Scientist: The target is the ethyl tert-butyl ether degradation protein EthD: MMYMMREVYQAERGKAPEIVAAFKTLTKVFEETGYANRRIYVDYAGPMDTVVCQWEFDSLDQYFTMERAFFVNPDENAQSLIDTLNNNAVSGYKEIYEVIQ

The starting minibinder is: MPKRVSPEEFLAILKDLRQRPGMSPEGVHALFNLYADVYIARSDFTVEDFIAEVRESAESVGLSPEEVRLIEEAFRR

The two are predicted to dock like this:
């Protein structure tokens, strides 16, 4: 079964570009190591200052294992993103979807 | 008899809960985020540990007393 995780961050006013930049850097690193494509979105006509990051995967265990490793023992790039989120995001949440094929 | 629940088992339980009268879509979403937070923060936890977290967090994440009861029943099956 294929899943899609939608991670939604509400930025402080005018701070969405900081979050976008951090996600762009991290996505580039993952692509260079052969990991899944991640897409980054910002609001156009919806709740203002919203950044969305989406990722498709076929193992929820693997996703959560990577997520834990990311937050428990972050490398320099992961730590930079964590700091950016802590300094610029008001809130965040996850939504999970089944990919219909 | 400390039981654990894997992410795959959790999604199966969540799928069942979505069908239950009294479980709101908002409650299902809140429950998913709570599980994700617990899983990431704790290297190991039991069903009872998770139920305790649901009870403690219910008001702040918007779960009604009825929804908490349904969640407990589903995880203790």
């Amino acid at each position: 079964m294929m899943y899609m995780m939608r991670e939604v961050y509400q930025a402080e006013r005018g701070k969405a570009p900081e979050i976008v930049a951090a996600f762009k850097t991290l996505t580039k690193v993952f692509e260079e190591t052969g990991y899944a494509n991640r897409r980054i979105y910002v609001d156009y006509a919806g709740p203002m200052d919203t950044v969305v990051c989406q990722w498709e995967f076929d193992s929820l265990d693997q996703y959560f294992t990577m997520e834990r490793a990311f937050f428990v023992n972050p490398d320099e790039n992961a730590q930079s993103l964590i700091d950016t989120l802590n300094n610029n995001a008001v809130s965040g949440y996850k939504e999970i979807y089944e990919v219909i094929q | 008899m400390p039981k654990r629940v894997s992410p795959e088992e959790f999604l199966a339980i969540l799928k069942d809960l979505r069908q239950r009268p009294g479980m709101s879509p908002e409650g299902v979403h809140a429950l998913f985020n709570l599980y994700a937070d617990v899983y990431i923060a704790r290297s190991d936890f039991t069903v009872e540990d998770f139920i305790a977290e649901v009870r403690e967090s219910a008001e702040s994440v918007g779960l009604s007393p009825e929804e908490v009861r349904l969640i407990e029943e589903a995880f203790r099956r």

Colleague: All structures and effects here come from a structure prediction model, not from measurement, and real binding may differ.

Scientist: What happens when the binder's Phe32 goes to Asn and Ser43 to Lys? Phe32, in helix 2, rests against the target's Met5, Phe64, Lys94 and Ile96, while Ser43, in a loop, grazes its Arg68.

Colleague: The predicted effect is strongly negative, and the model cannot place the binder reliably. A small polar amide is probably a poor substitute for a ring on that largely hydrophobic patch, though Lys43 may share the blame.

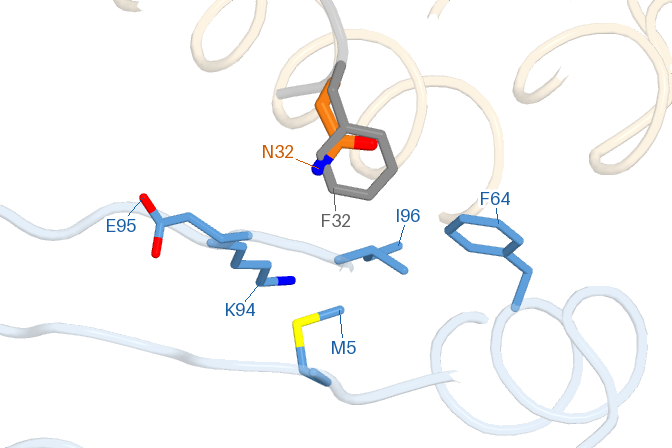
Phe32 to Asn beside target Met5, Phe64, Lys94 and Ile96, with the old side chain gray, the new one orange and the target's residues blue. Only one of the repeated predictions is pictured each time, with dashes for its possible hydrogen bonds; the discussion ignores those that don't recur across predictions.

Scientist: And Ser43 to Gly alone, at that same light contact with the target's Arg68?

Colleague: This mutant is more likely to bind, by the model, and becomes the parent sequence. Gly43 still only brushes the target, but hydrogen bonds to its Arg68 now come from the backbone of binder Ile40 and Ala41, while Tyr39 lets go. Glycine's flexibility may help the end of helix 2 settle.

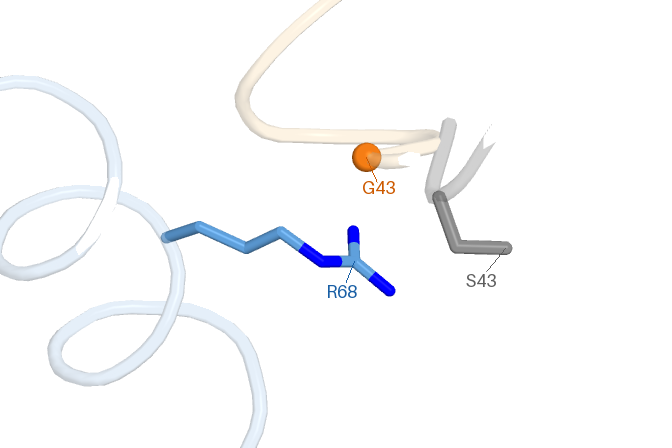
Ser43 to Gly, near target Arg68.

Scientist: What about Leu11 to Ile with Ala36 to Tyr? Leu11, in helix 1, touches the target's Tyr3, Leu60 and Ile96, and Ala36, in helix 2, meets its Phe64.

Colleague: The predicted effect is positive, so both enter the parent sequence. Ile11 keeps target Leu60 and Ile96 but leaves Tyr3. Tyr36 lies against target Phe64, Glu67 and Lys94 and hydrogen bonds to Glu67, and binder Tyr39 regains target Arg68. A ring with a polar tip plausibly suits this mixed surface, but neither mutation is tested alone.

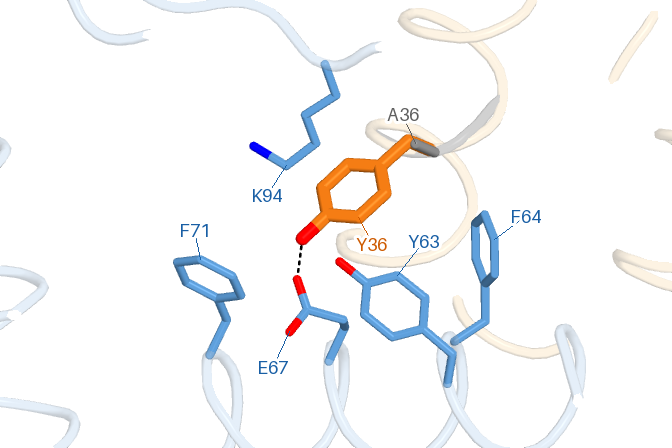
Ala36 to Tyr, among target Tyr63, Phe64, Glu67, Phe71 and Lys94.

Scientist: Does Val61 to Ile matter? That valine is in the binder's helix 3, with no steady hold on the target.

Colleague: The predicted effect is neutral, and the parent sequence stays. Isoleucine makes no lasting contact either.

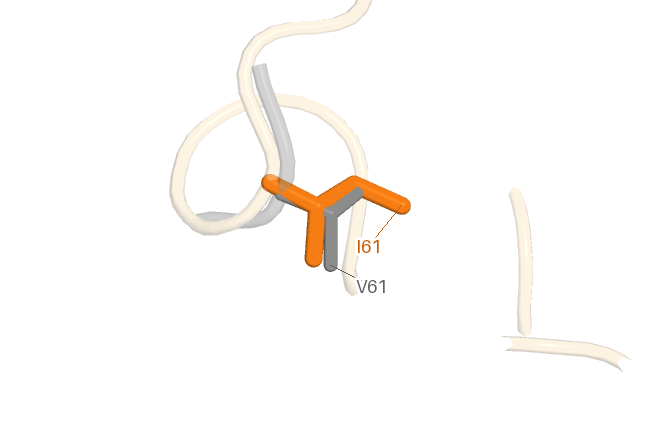
Val61 to Ile, with no target residue close enough to draw.

Scientist: Take Tyr39 to Pro and Arg42 to Ser, in helix 2. Tyr39 leans on the target's Phe64 and Arg68, its backbone hydrogen bonding to the latter, and Arg42 just skims that arginine.

Colleague: By the model, this one is far less likely to bind. Pro39 still touches target Arg68 but loses the hydrogen bond and Phe64, and Ser42 is out of contact. A new salt bridge from binder Asp37 to target Lys94 doesn't compensate. Losing the ring probably hurts, and proline may also distort the helix.

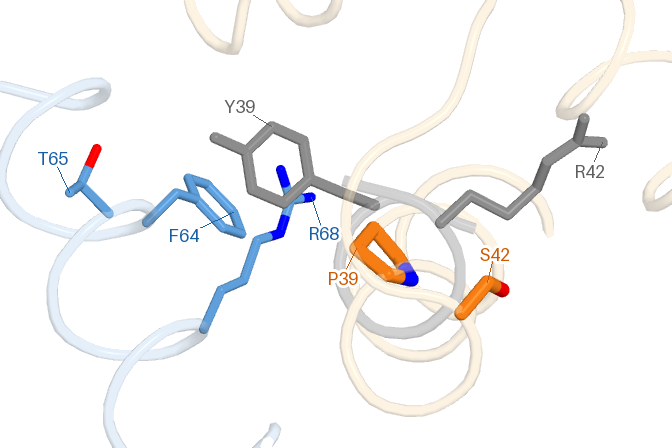
Tyr39 to Pro and Arg42 to Ser, with target Phe64, Thr65 and Arg68.

Scientist: How about Glu8 to Asp, Phe32 to Met and Asn33 to Arg? Glu8 hydrogen bonds with the target's Tyr3, Leu60 and Asp61, Phe32 covers the patch around its Met5 and Ile96, and Asn33 hydrogen bonds to the backbone of its Lys94.

Colleague: The predicted effect is heavily negative, with no dependable binding arrangement. Aspartate has less reach, methionine lacks the flat ring, and arginine puts positive charge near the target's lysine. Any of these could be responsible.

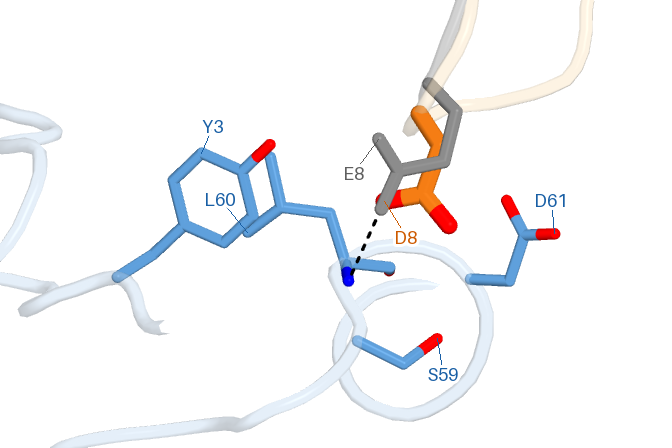
Glu8 to Asp, near target Tyr3, Ser59, Leu60 and Asp61.

Scientist: Suppose Tyr36 goes to Gln, Ala41 to Trp and Arg42 to Glu. Tyr36 spans the target's Phe64, Glu67 and Lys94, while the other two only graze its Arg68.

Colleague: That mutant is much less likely to bind, by the model. Gln36 keeps target Phe64 and Lys94 but hydrogen bonds to Tyr63 instead of Glu67. Trp41 reaches target Phe71, Glu42 has no steady partner, and binder Ile40 loses its bond to target Arg68. The new contacts may not make up for the tyrosine ring.

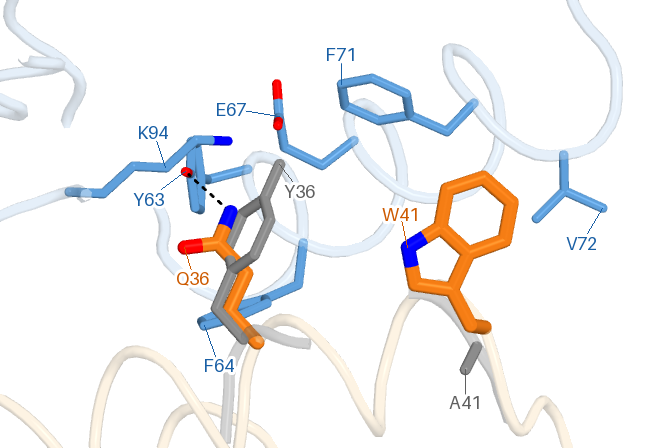
Tyr36 to Gln and Ala41 to Trp, with target Tyr63, Phe64, Glu67, Phe71, Val72 and Lys94.

Scientist: What of Pro7 to Phe, Lys15 to Ile and Tyr35 to Phe? Pro7, in helix 1, nestles against the target's Leu60, Asp61 and Phe64. Lys15 forms a salt bridge with its Glu98, and Tyr35 touches its Phe64.

Colleague: There is a large negative predicted effect, and the binder's position becomes uncertain. Phenylalanine may be too bulky for the proline's spot, but the salt bridge and a hydroxyl disappear at the same time.

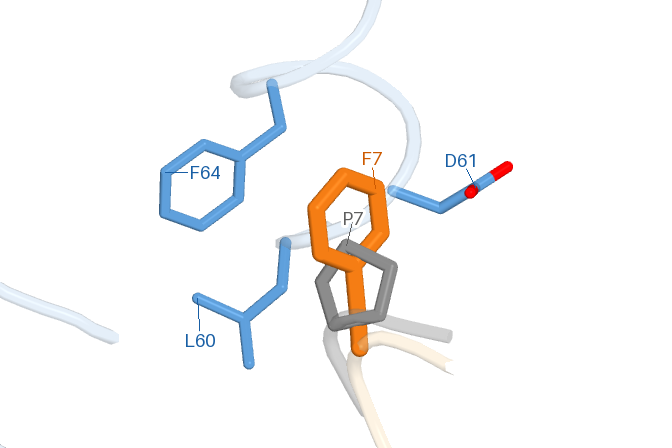
Pro7 to Phe, beside target Leu60, Asp61 and Phe64.

Scientist: And Lys15 to Leu with Ala41 to Ser? Again, Lys15 pairs with the target's Glu98, and Ala41 hardly reaches its Arg68.

Colleague: By the model, it is about as likely to bind as the parent sequence, which we keep. Leu15 has no steady contact, and the backbone of Ser41 hydrogen bonds to target Arg68 while binder Tyr39 loses that bond. The salt bridge looks dispensable, perhaps because water competes well for surface charges.

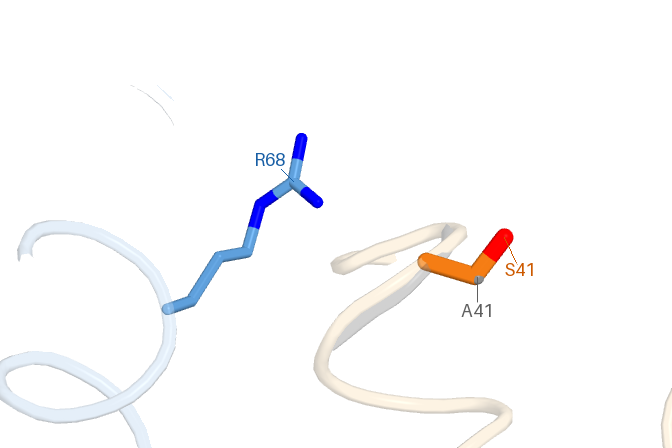
Ala41 to Ser, near target Arg68.

Scientist: Consider Ile11 to Arg, Lys15 to Glu and Tyr36 to Arg. Ile11 sits on the target's Leu60 and Ile96, Lys15 meets its Glu98, and Tyr36 touches its Phe64, Glu67 and Lys94.

Colleague: The model makes binding far less likely and finds no convincing placement. Arg11 would bring charge onto a hydrophobic patch, Glu15 could repel target Glu98, and Arg36 could repel target Lys94. Their effects can't be separated.

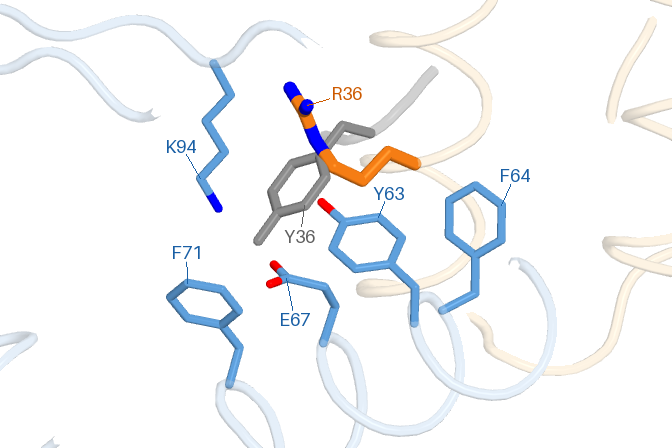
Tyr36 to Arg, among target Tyr63, Phe64, Glu67, Phe71 and Lys94.

Scientist: What does Arg77 to Ala do? It's the binder's C-terminal residue, with no lasting target contact.

Colleague: The predicted effect is negligible, so it isn't kept. Alanine stays off the interface too.

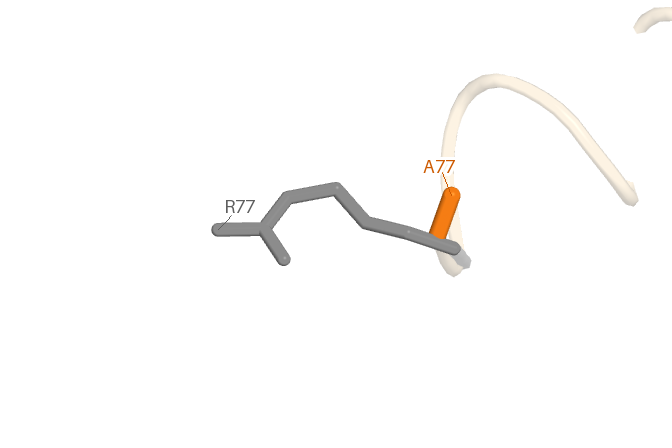
Arg77 to Ala, with no target residue near enough to show.

Scientist: How do Ser6 to Thr and Tyr39 to Asp fare? Ser6, just before helix 1, brushes the target's Asp61, and Tyr39 rests on its Phe64 and Arg68.

Colleague: The predicted effect is negative. Thr6 behaves much like serine. Asp39 still touches target Phe64 and forms a salt bridge with Arg68, but the backbone bonds from binder positions 39 and 40 to that arginine go. As with proline, the ring is probably missed, and a complementary charge doesn't seem to replace it.

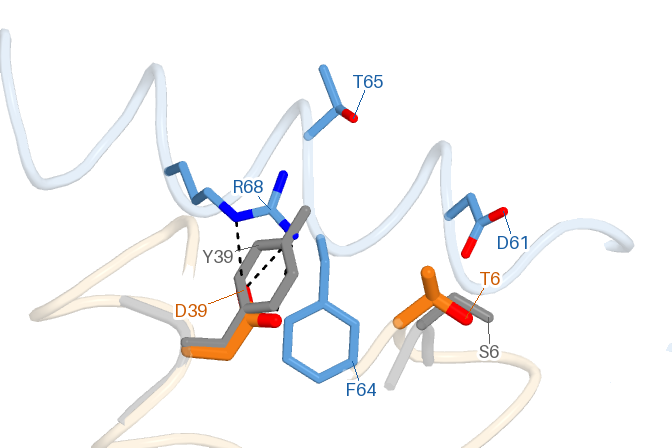
Tyr39 to Asp and Ser6 to Thr, with target Asp61, Phe64, Thr65 and Arg68.

Scientist: Then Glu8 to Gln with Tyr36 to Glu? Glu8 hydrogen bonds to the target's Tyr3, Leu60 and Asp61, and Tyr36 to its Glu67, while lying against its Phe64 and Lys94.

Colleague: Binding is much less likely, by the model. Gln8 merely touches target Asp61. Glu36 gains a salt bridge with target Lys94 and a hydrogen bond to Tyr63, but sits near the like-charged Glu67. Binder Asn33 also loses its bond to the target's Lys94 backbone. With opposite charges flanking position 36, a neutral ring may fit better than either charge.

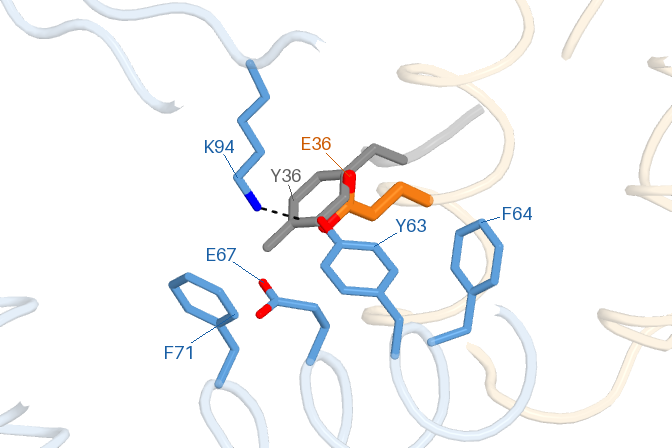
Tyr36 to Glu, among target Tyr63, Phe64, Glu67, Phe71 and Lys94.

Scientist: What about Ile13 to Val, His29 to Leu and Arg42 to Leu? Ile13 has no steady target contact. His29, in helix 2, touches the target's Tyr93 and Glu95 and hydrogen bonds to its Lys94 backbone, and Arg42 skims its Arg68.

Colleague: The predicted effect is positive, and all three join the parent sequence. Leu29 keeps target Tyr93 and Glu95 without the hydrogen bond, while Val13 and Leu42 remain peripheral. Binder Tyr36 adds target Tyr63, though binder Glu8 loses its bonds to target Leu60 and Asp61. Leucine may suit the target's tyrosine ring, or removing Arg42 may ease repulsion from target Arg68, but the contacts don't settle it.

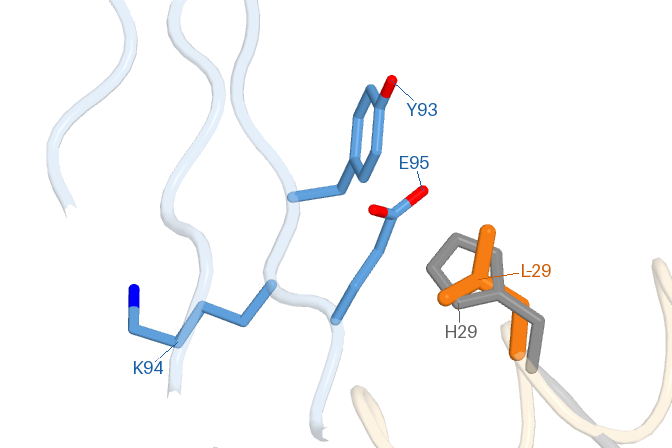
His29 to Leu, beside target Tyr93, Lys94 and Glu95.

Scientist: Take Pro7 to Ala, Tyr36 to Arg and Ile40 to Leu. Pro7 meets the target's Leu60, Asp61 and Phe64, Tyr36 its Tyr63, Phe64, Glu67 and Lys94, and Ile40 its Glu67, Arg68 and Phe71.

Colleague: The predicted effect is sharply negative, leaving no trustworthy arrangement of the complex. Both mutants carrying Arg36 fare this way, which casts suspicion on it, but the altered shapes at 7 and 40 could also matter.

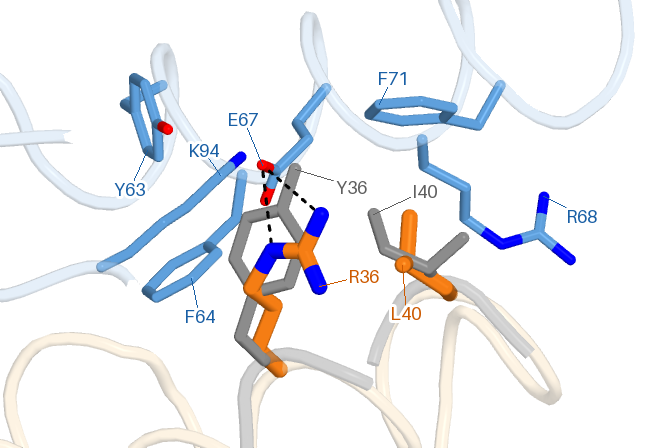
Tyr36 to Arg and Ile40 to Leu, with target Tyr63, Phe64, Glu67, Arg68, Phe71 and Lys94.

Scientist: And Val61 to Ile in this parent sequence, where the valine is still off the interface?

Colleague: Again the predicted effect is neutral, and valine stays. Ile61 doesn't engage the target, and binder Tyr36 slips off target Tyr63 at no apparent cost.

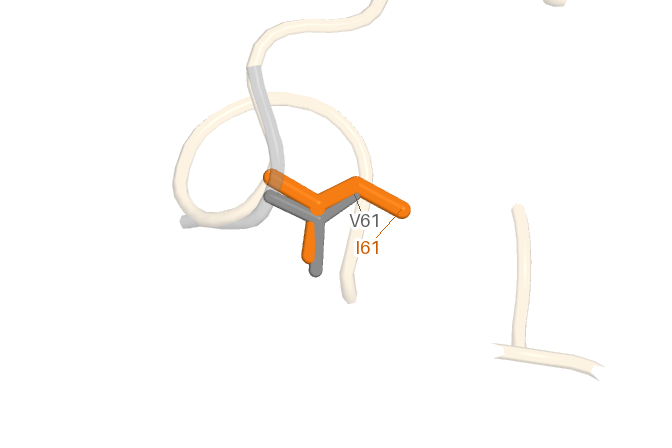
Val61 to Ile, with no target residue within drawing range.

Scientist: What about Val28 to Leu? It's in the binder's helix 2, without a steady target partner.

Colleague: By the model, binding is about equally likely, so the parent sequence stands. Leu28 finds no partner either, despite neighboring Leu29.

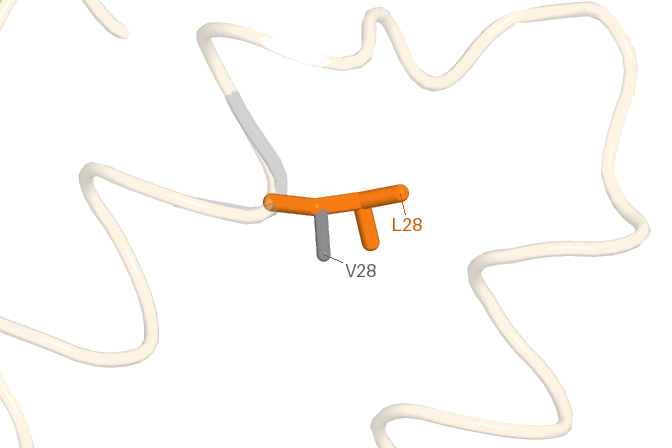
Val28 to Leu, with no target residue close enough to appear.

Scientist: And Gln19 to Arg in helix 1, with Ser60 to Lys in helix 3? Neither binder residue holds on to the target.

Colleague: The prediction is essentially unchanged, and neither is adopted. The added charges make no lasting target contact.

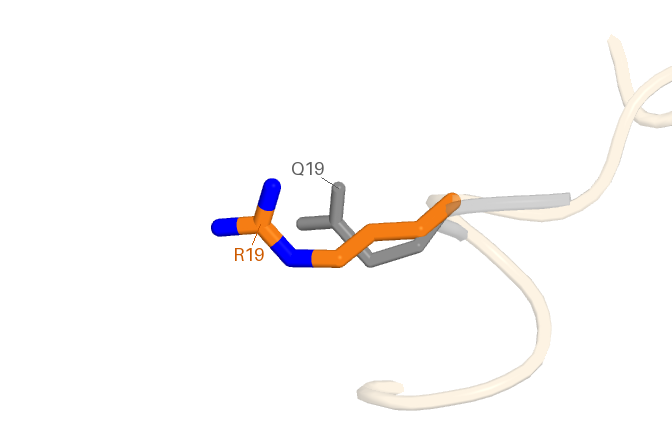
Gln19 to Arg, with no target residue near enough to draw.

Scientist: What happens with Pro7 to Lys and Leu42 to Phe? Pro7 sits against the target's Leu60, Asp61 and Phe64, and Leu42 grazes its Arg68.

Colleague: This mutant is far less likely to bind, by the model. Lys7 keeps target Leu60 and Phe64 but loses Asp61, and binder Glu8 comes off target Leu60. Phe42 stays marginal. Proline's compact, rigid ring may seat the start of helix 1 in a way that Phe, Ala and Lys cannot, though none is tested alone.

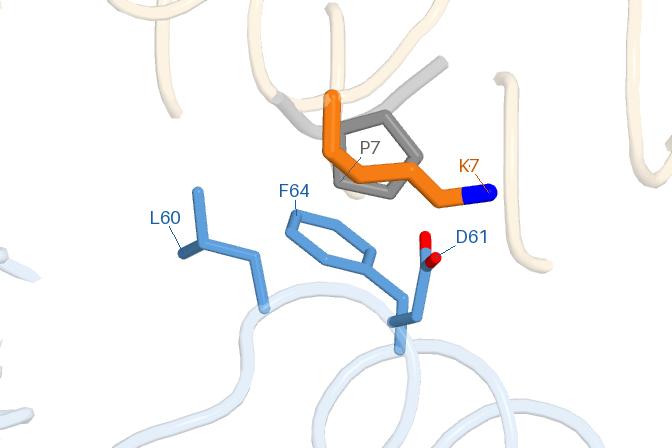
Pro7 to Lys, beside target Leu60, Asp61 and Phe64.

Scientist: Which design comes out best overall?

Colleague: The one carrying Leu11 to Ile, Ile13 to Val, His29 to Leu, Ala36 to Tyr, Arg42 to Leu and Ser43 to Gly. By the model, it is far more likely to bind than the start, and its interface is predicted with confidence.

Its sequence is: MPKRVSPEEFIAVLKDLRQRPGMSPEGVLALFNLYYDVYIALGDFTVEDFIAEVRESAESVGLSPEEVRLIEEAFRR

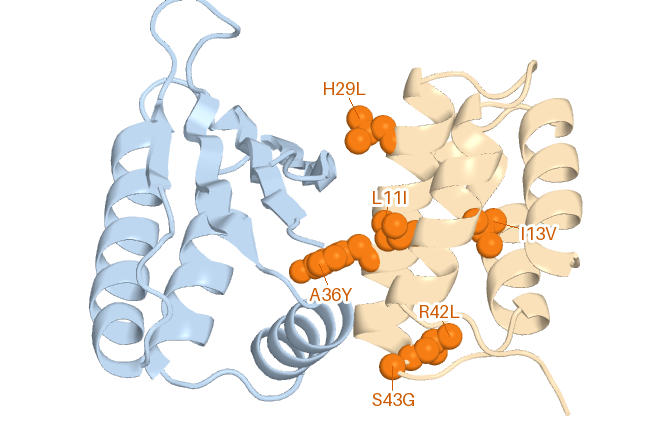
The whole final complex, with the target pale blue, the binder pale orange and side chains that differ from the start as orange spheres.

Scientist: So what does this target want from a binder?

Colleague: The predictions favor a largely hydrophobic, aromatic face on helices 1 and 2. In helix 1, that means compact Pro7 by target Leu60 and Phe64, and an aliphatic residue at 11 against target Leu60 and Ile96. In helix 2, it means Leu29 on target Tyr93, Phe32 over target Met5 and Ile96, and Asn33 hydrogen bonding to the target's Lys94 backbone. Tyrosines at 35, 36 and 39 gather around target Phe64, with Tyr36 also bonding to target Glu67. Ile40 meets target Phe71, and the backbone at 39 and 40 holds target Arg68, with a flexible glycine at 43.

The predictions argue against replacing Pro7 or the rings at 32, 36 and 39, against charge at 11 or 36, and against trading a ring for a salt bridge. Most of that evidence comes from combined mutations, so individual contributions remain inferences. The changes tried at binder positions 19, 28, 60, 61 and 77 make little predicted difference.